Side-chain changes in a minibinder against LolD

The target is LolD, the ATP-binding protein of the bacterial lipoprotein-releasing system. Its site spans helices, loops and strands, mixing hydrophobic patches with charged residues.

Target sequence: MNKLLAAKNIQKSYKSGGKTIHILRGVNIELRKGESQAIIGASGAGKSTFLHLLGALDRPDEGTIILDGSDYQKMSEPELASLRNRRIGFIYQFHHLLPEFSALENVMIPGIIQGGAQIKSPSDLISYIWRIFRPTIKANLFADLRARAENLLAELGLAERTTHRPAKLSGGEQQRVALARALINNPDIVLADEPTGNLDLSTGDKVLEVILQNTVGKGKSLILVTHNPDLAARLGGIHLLKNGILQRQ

Starting 92-residue minibinder: RSREERIIQLALDYGQLTFREVRENREDVERVAKAISDAIDALTMPDEEAERAFENLAREIERAARNGNDRLANFGASMLLYFVQFFFPLRQ

The two are predicted to dock like this:
């Protein structure tokens, strides 16, 4: 199996109130294509910090992160942003769905960002906005993205919910929408931060199963952080993050 | 989380902004996010108010581009195209 993601000697610190807080003190992890791994640890142990580094949302102070041959250290911030959009899906405990948008509209957002306006000039944008505001809007823009989003929601058991706003969805349904959003750009890896942490155990088990079926079950890789060892045990490997150190269990 | 914070997080997660861009250009990022948020509200307002909100978003996009924040400008433009292309048919 080919290695998908490798993080070596990852260190990260923050300064707070004149003190340096060493969150990660030389963390290592490897993930192969189609593999799932869990990271467990106490609240505040640095699990989310580490996921953000793996997701290229922030840079480590030291160490290397390589995703499918691409070394984050050698990439510019614009190149990392493109990598996040194309290769990485994110699921959070608090999903951040926009409550004004339907499930379908929320799922489409990352694809719109990926394939949105390729504006060559700001003056072209202003002229374009005036044309678009007229009532003759071409409804078939994004039709392929919309169809992909509908199919993905149907696969996740939400075919009858595509037009519902988040307030009309259960917590488990909201997380399935967030999963669909994470998958819409067909990433290689999904990073999940306590994806069932605000759900009861029964609902959380069902959501985790849907995540596994739609990540590793479809050949994608998954890293999931959680404080719950029973949920972590359902993944292909378990690591404990404690005192800034990550240890295989 | 405010709607503006959610908008910024989506842009970070899905690639039109970088972490550094948000920190170094905070004022421009916040103005564009606010203008996007106002444009969302404008989809339920009379045409004159909607035009004003879209003009303001266009001005903030143009300002971001003049300040060298091309990806922030493109993010704003992508969201505006989404709102107009997807939402307008449903409004009518």
């Amino acid at each position: 199996m080919n290695k998908l993601l490798a993080a070596k000697n990852i260190q990260k610190s923050y300064k707070s109130g004149g003190k340096t807080i060493h969150i990660l003190r030389g963390v290592n992890i490897e993930l192969r294509k189609g593999e799932s791994q869990a990271i467990i640890g106490a609240s505040g142990a640095g699990k989310s910090t580490f996921l953000h580094l793996l997701g290229a949302l922030d840079r480590p102070d030291e160490g290397t992160i390589i995703l499918d041959g691409s070394d984050y250290q050698k990439m510019s911030e614009p190149e990392l942003a493109s990598l996040r959009n194309r290769r990485i899906g994110f699921i959070y405990q608090f999903h951040h769905l926009l409550p004004e948008f339907s499930a379908l509209e929320n799922v489409m957002i990352p694809g719109i960002i990926q394939g949105g306006a390729q504006i060559k000039s700001p003056s072209d944008l202003i002229s374009y906005i005036w044309r678009i505001f007229r009532p003759t809007i071409k409804a078939n823009l994004f039709a392929d993205l919309r169809a992909r989003a509908e199919n993905l929601l149907a696969e996740l058991g939400l075919a009858e919910r595509t037009t519902h706003r988040p307030a009309k969805l259960s917590g488990g349904e909201q997380q399935r929408v967030a999963l669909a959003r994470a998958l819409i750009n067909n990433p290689d890896i999904v990073l999940a931060d306590e994806p069932t942490g605000n759900l009861d155990l029964s609902t959380g088990d069902k959501v985790l199963e849907v995540i596994l079926q739609n990540t590793v079950g479809k050949g994608k890789s998954l890293i999931l952080v959680t404080h719950n060892p029973d949920l972590a045990a359902r993944l292909g490997g378990i690591h404990l993050l404690k005192n800034g150190i990550l240890q295989r269990q | 989380r405010s709607r503006e914070e959610r908008i910024i997080q989506l842009a970070l997660d899905y690639g039109q902004l970088t972490f550094r861009e948000v920190r170094e250009n905070r004022e421009d990022v916040e103005r564009v996010a606010k203008a996007i948020s106002d444009a969302i509200d404008a989809l339920t307002m009379p045409d004159e108010e909607a035009e004003r909100a879209f003009e303001n978003l266009a001005r903030e996009i143009e300002r971001a581009a003049r300040n060298g924040n091309d990806r922030l400008a493109n993010f704003g433009a992508s969201m505006l195209l989404y709102f107009v292309q997807f939402f307008f048919p449903l409004r009518q």

All structures and outcomes here are computed, not measured in a laboratory. Each trial alters the baseline, the best design so far.

1. Which better describes Arg6Ile+Gln85Ala: a stronger binder than the baseline, or a weaker one? Much stronger, by prediction, and both changes are kept. Ile6 gives up arginine's hydrogen bond to the target's Leu97 backbone but still rests against His96 and Leu98. Ala85 keeps target Phe142 and loses Leu141. Nonpolar side chains may suit these greasy patches, though neither change can take sole credit.

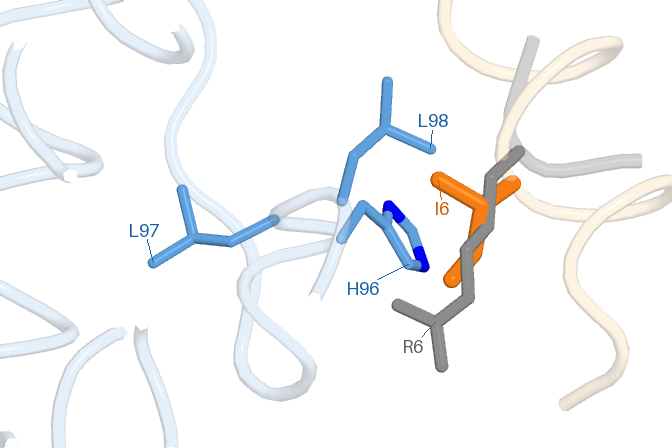
Arg6Ile, with the old side chain gray, the new one orange, and target His96, Leu97 and Leu98 blue. These views use one predicted model apiece and draw its polar contacts as dashes; the text follows the consensus of the predictions, so the two can differ.

2. Would Tyr14Leu+Thr18Val bind more weakly than the baseline, or more strongly? Far more weakly, the prediction says. Tyr14 hydrogen-bonds to target Asn85 and Phe90 and lies against Pro110 and Arg181, whereas Leu14 only grazes target Ile113. Val18 loses threonine's faint contacts, and the binder shifts. Either change could be responsible.

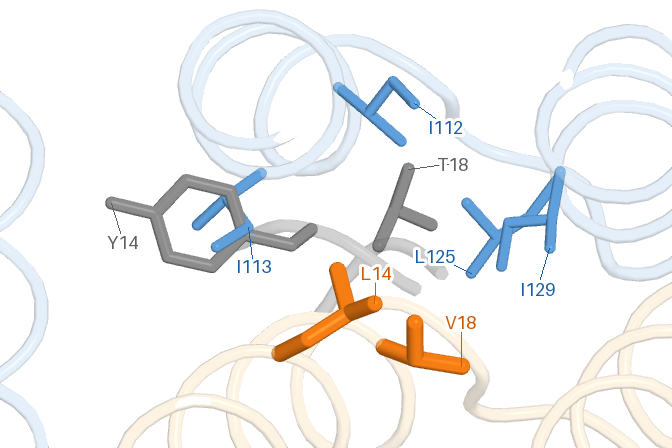
Tyr14Leu+Thr18Val, with the old binder overlaid on the new pose, near target Ile112, Ile113, Leu125 and Ile129.

3. If only improved binding counts, does Arg3Ala+Glu21Gln qualify? It doesn't; predicted binding is flat. Ala3 loses the salt bridge to target Glu100, while binder position 21 brushes target Glu77 either way. That bridge appears dispensable.

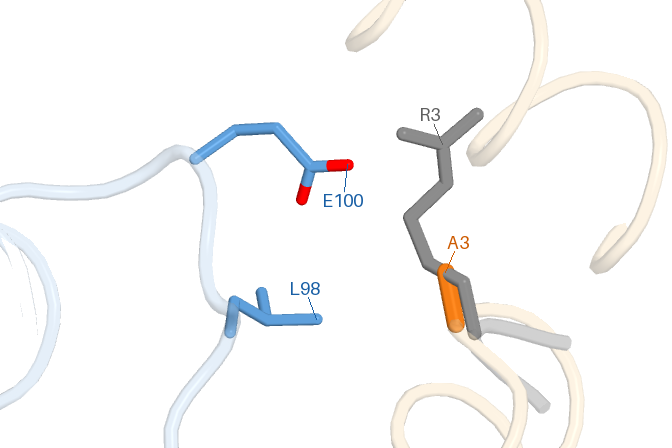
Arg3Ala beside target Leu98 and Glu100.

4. Is Leu43Ala a stronger binder than the baseline, or a weaker one? Neither; it is predicted to bind equivalently. Neither side chain holds a lasting target contact from this spot in the binder's third helix, which may be why shortening it matters little.

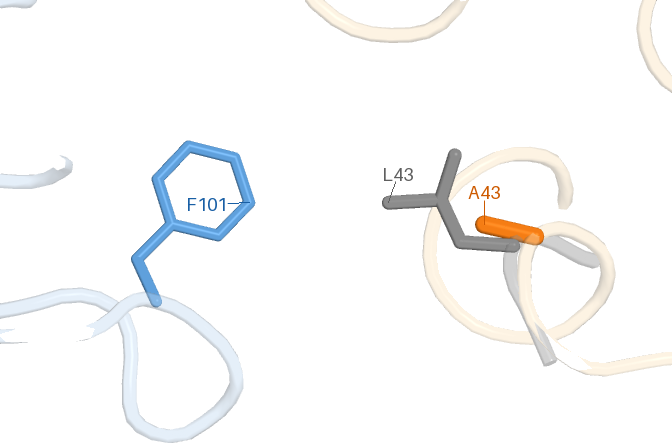
Leu43Ala with target Phe101.

5. Would Glu62Ile+Phe75Thr weaken binding or strengthen it? Weaker binding is expected. Glu62 skims target Ile126, and Ile62 settles against target Leu125, but Thr75 loses phenylalanine's contact with target Ile113. Losing the ring may outweigh the new hydrophobic contact, although the changes are not tested separately.

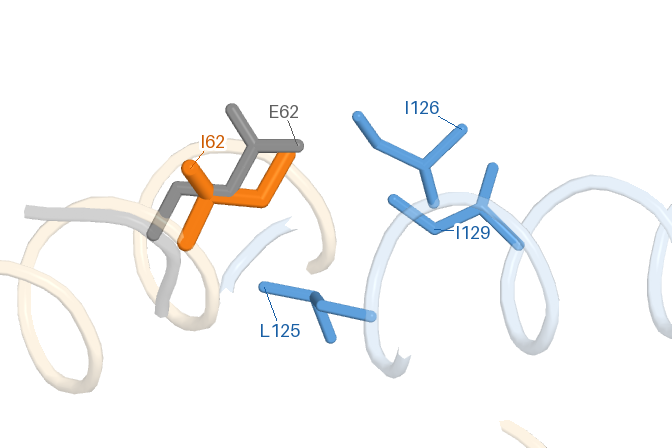
Glu62Ile near target Leu125, Ile126 and Ile129.

6. Does Gln16Gly+Pro89Arg qualify as an improvement? It does; predicted binding rises sharply, and both changes join the baseline. In the loop after the binder's first helix, Gly16 trades contact with target Ala81 for a light touch on Ile113. Arg89 reaches target Arg146, despite their like charges, where proline has no stable contact. These contacts hardly explain the gain; a freer loop or a more regular fifth helix might.

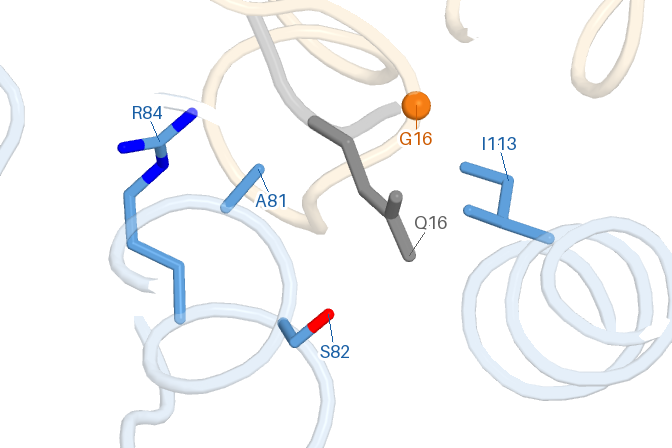
Gln16Gly near target Ala81, Arg84 and Ile113.

7. Which describes Tyr14Leu alone: a stronger binder or a weaker one? A much weaker one, as modelled. Leucine keeps its backbone hydrogen bond to target Asn85 and contact with Pro110, but loses the bond to the target's Phe90 backbone and contacts with Phe90, Arg181 and Ala182. Binder Ile6 and Ile7 also leave target Leu98, suggesting that tyrosine helps seat the first helix in this baseline.

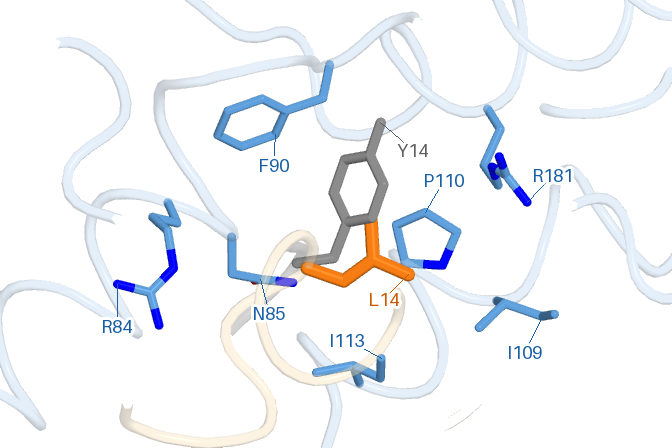
Tyr14Leu among target Asn85, Phe90, Pro110, Ile113 and Arg181.

8. Would Phe86Lys bind more weakly or more strongly? More strongly, by prediction, and it becomes the baseline. Phenylalanine in the binder's fifth helix scarcely meets target Glu105, whereas lysine lies against it and forms a salt bridge. Pairing with that acid probably helps, though the whole binder also shifts, bringing its Ile6 against target Phe94 and Leu97.

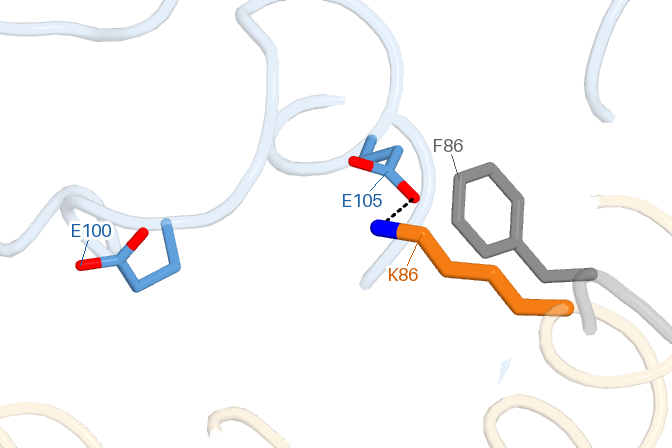
Phe86Lys with target Glu100 and Glu105.

9. On a budget for improvements only, does Arg1Ile+Phe54Lys make the cut? No; computed binding is about level. Ile1 touches target Phe94 as arginine does. Lys54, in the fourth helix, gives up phenylalanine's contact with target Trp130 and just brushes Phe133, so that aromatic pairing seems nonessential.

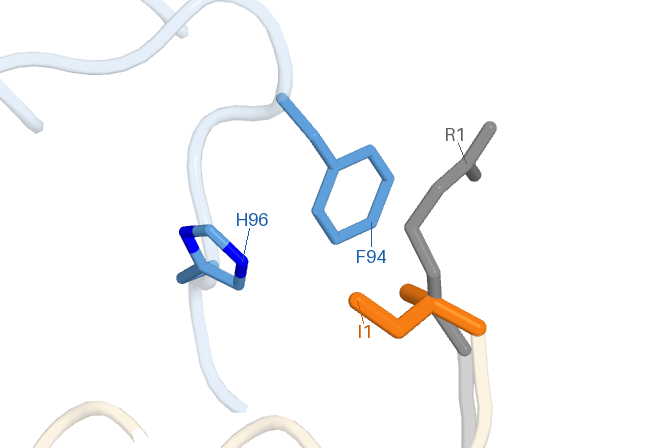
Arg1Ile beside target Phe94 and His96.

10. Is Ile7Tyr+Leu81Ala stronger than the baseline, or weaker? Far weaker, in the prediction. Tyr7 makes fuller contact with target Leu98, but Ala81 exchanges leucine's contacts with target Phe133, Leu141 and Phe142 for Tyr128. Vacating that hydrophobic cluster is a plausible cause, though the bulkier Tyr7 may contribute.

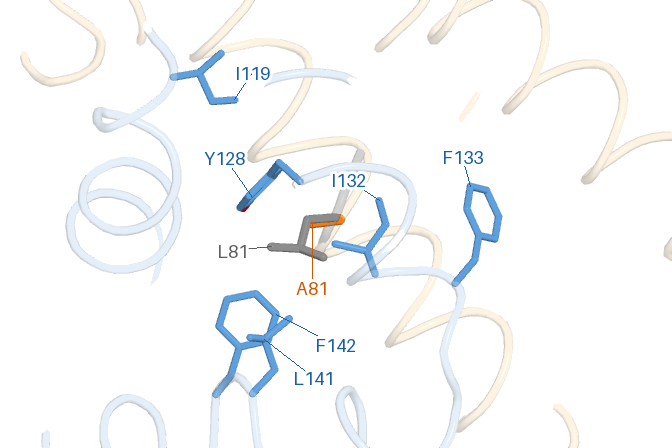
Leu81Ala among target Tyr128, Phe133, Leu141 and Phe142.

11. Would Phe88Ile loosen binding or tighten it? Probably neither; the two are predicted to be roughly equal. Phe88 leans on target Trp130, while Ile88 only grazes target Arg134. A ring seems optional near this end of the fifth helix.

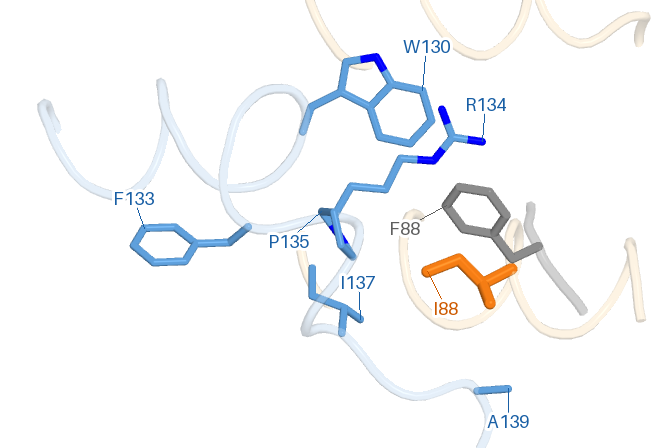
Phe88Ile near target Trp130, Phe133 and Arg134.

12. Does Tyr82Phe count as an improvement? It doesn't; modelled binding holds steady. The hydrogen bond to target Glu105 and contact with Phe142 disappear, but the ring still sits against target Phe101, Glu105 and Ile112. The hydroxyl apparently adds little.

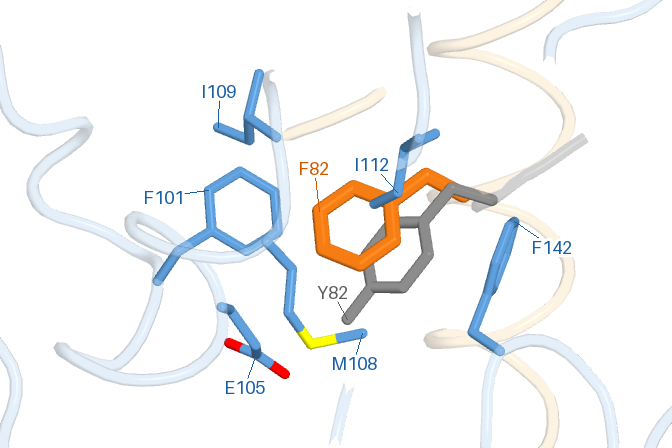
Tyr82Phe among target Phe101, Glu105, Ile112 and Phe142.

13. Which better describes Ile6Phe: a stronger binder or a weaker one? A weaker one, by prediction. Both side chains meet target His96, Leu97 and Leu98, but phenylalanine swaps target Phe94 for Pro99. Compact, branched isoleucine may fit this loop better than a broad ring.

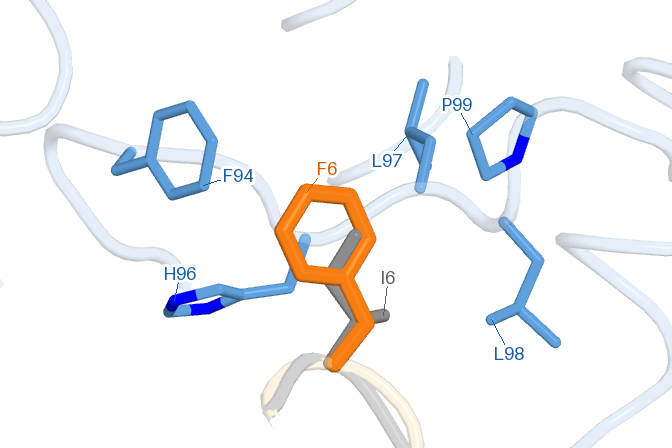
Ile6Phe beside target Phe94, His96, Leu97, Leu98 and Pro99.

14. Would Tyr14His bind more weakly or more strongly? Probably neither; expected binding is similar. Histidine loses the hydrogen bond and contact with target Phe90 but retains Asn85, Pro110 and Arg181. Its smaller ring may fill enough of tyrosine's space in this baseline.

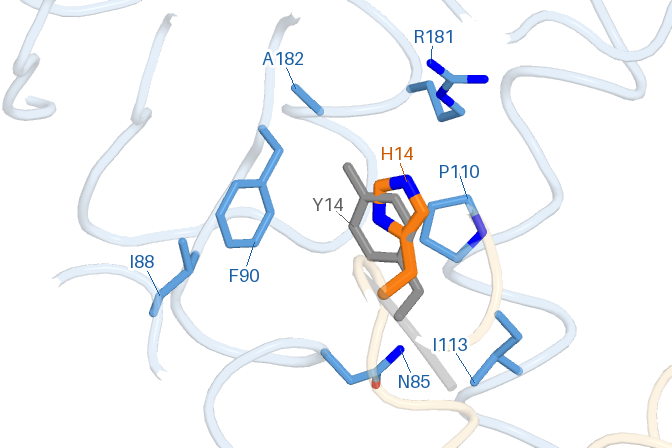
Tyr14His among target Asn85, Phe90, Pro110 and Arg181.

15. If a variant must improve binding, does Tyr14Leu+Phe54Leu qualify? No; predicted binding is about the same. Leu14 keeps target Asn85 and Pro110 and trades Phe90 and Arg181 for Ile109 and Ile113, while Leu54 lets go of target Trp130. The contacts don't explain why leucine is tolerated here but not in trial 7; binder Lys86 or Leu54 may alter the context.

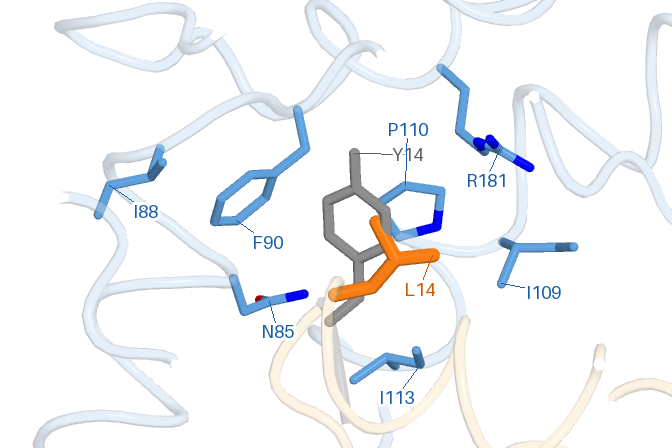
Tyr14Leu among target Asn85, Phe90, Ile109, Pro110 and Ile113.

The best design overall comes from trial 8. It carries Arg6Ile+Gln16Gly+Gln85Ala+Phe86Lys+Pro89Arg and is predicted to bind far better than the start, with a confidently modelled interface.

Final sequence: RSREEIIIQLALDYGGLTFREVRENREDVERVAKAISDAIDALTMPDEEAERAFENLAREIERAARNGNDRLANFGASMLLYFVAKFFRLRQ

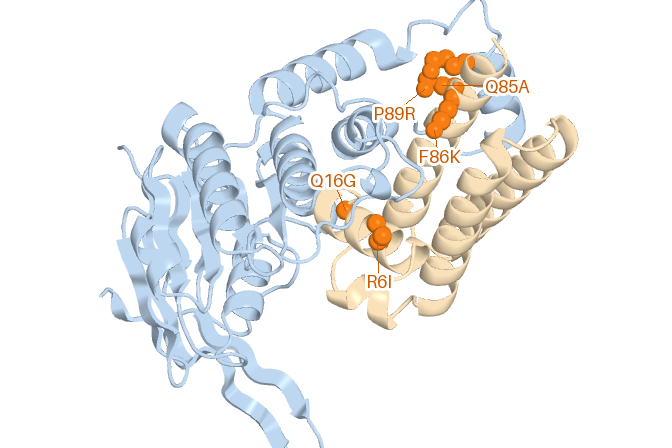
The final complex, with the target pale blue, the binder pale orange, and side chains that differ from the start as orange spheres.

What does LolD want from a binder? The predictions favor an interface carried mainly by the binder's first and fifth helices. In the first, they favor isoleucine at position 6, against the target loop from Phe94 to Leu98, and tyrosine or histidine at 14, against target Pro110 and Arg181. In the fifth, the clearest preference is lysine at 86 facing target Glu105, while either tyrosine or phenylalanine serves at 82. Paired changes give less direct support for large hydrophobic side chains at binder positions 75 and 81, and for Gly16, Ala85 and Arg89.

The predictions disfavor phenylalanine at binder position 6 and caution against shrinking 75 or 81, or enlarging 7. Leucine at 14 is risky, being tolerated in only one setting. The binder's Arg3 salt bridge and its rings at 54 and 88 each appear replaceable.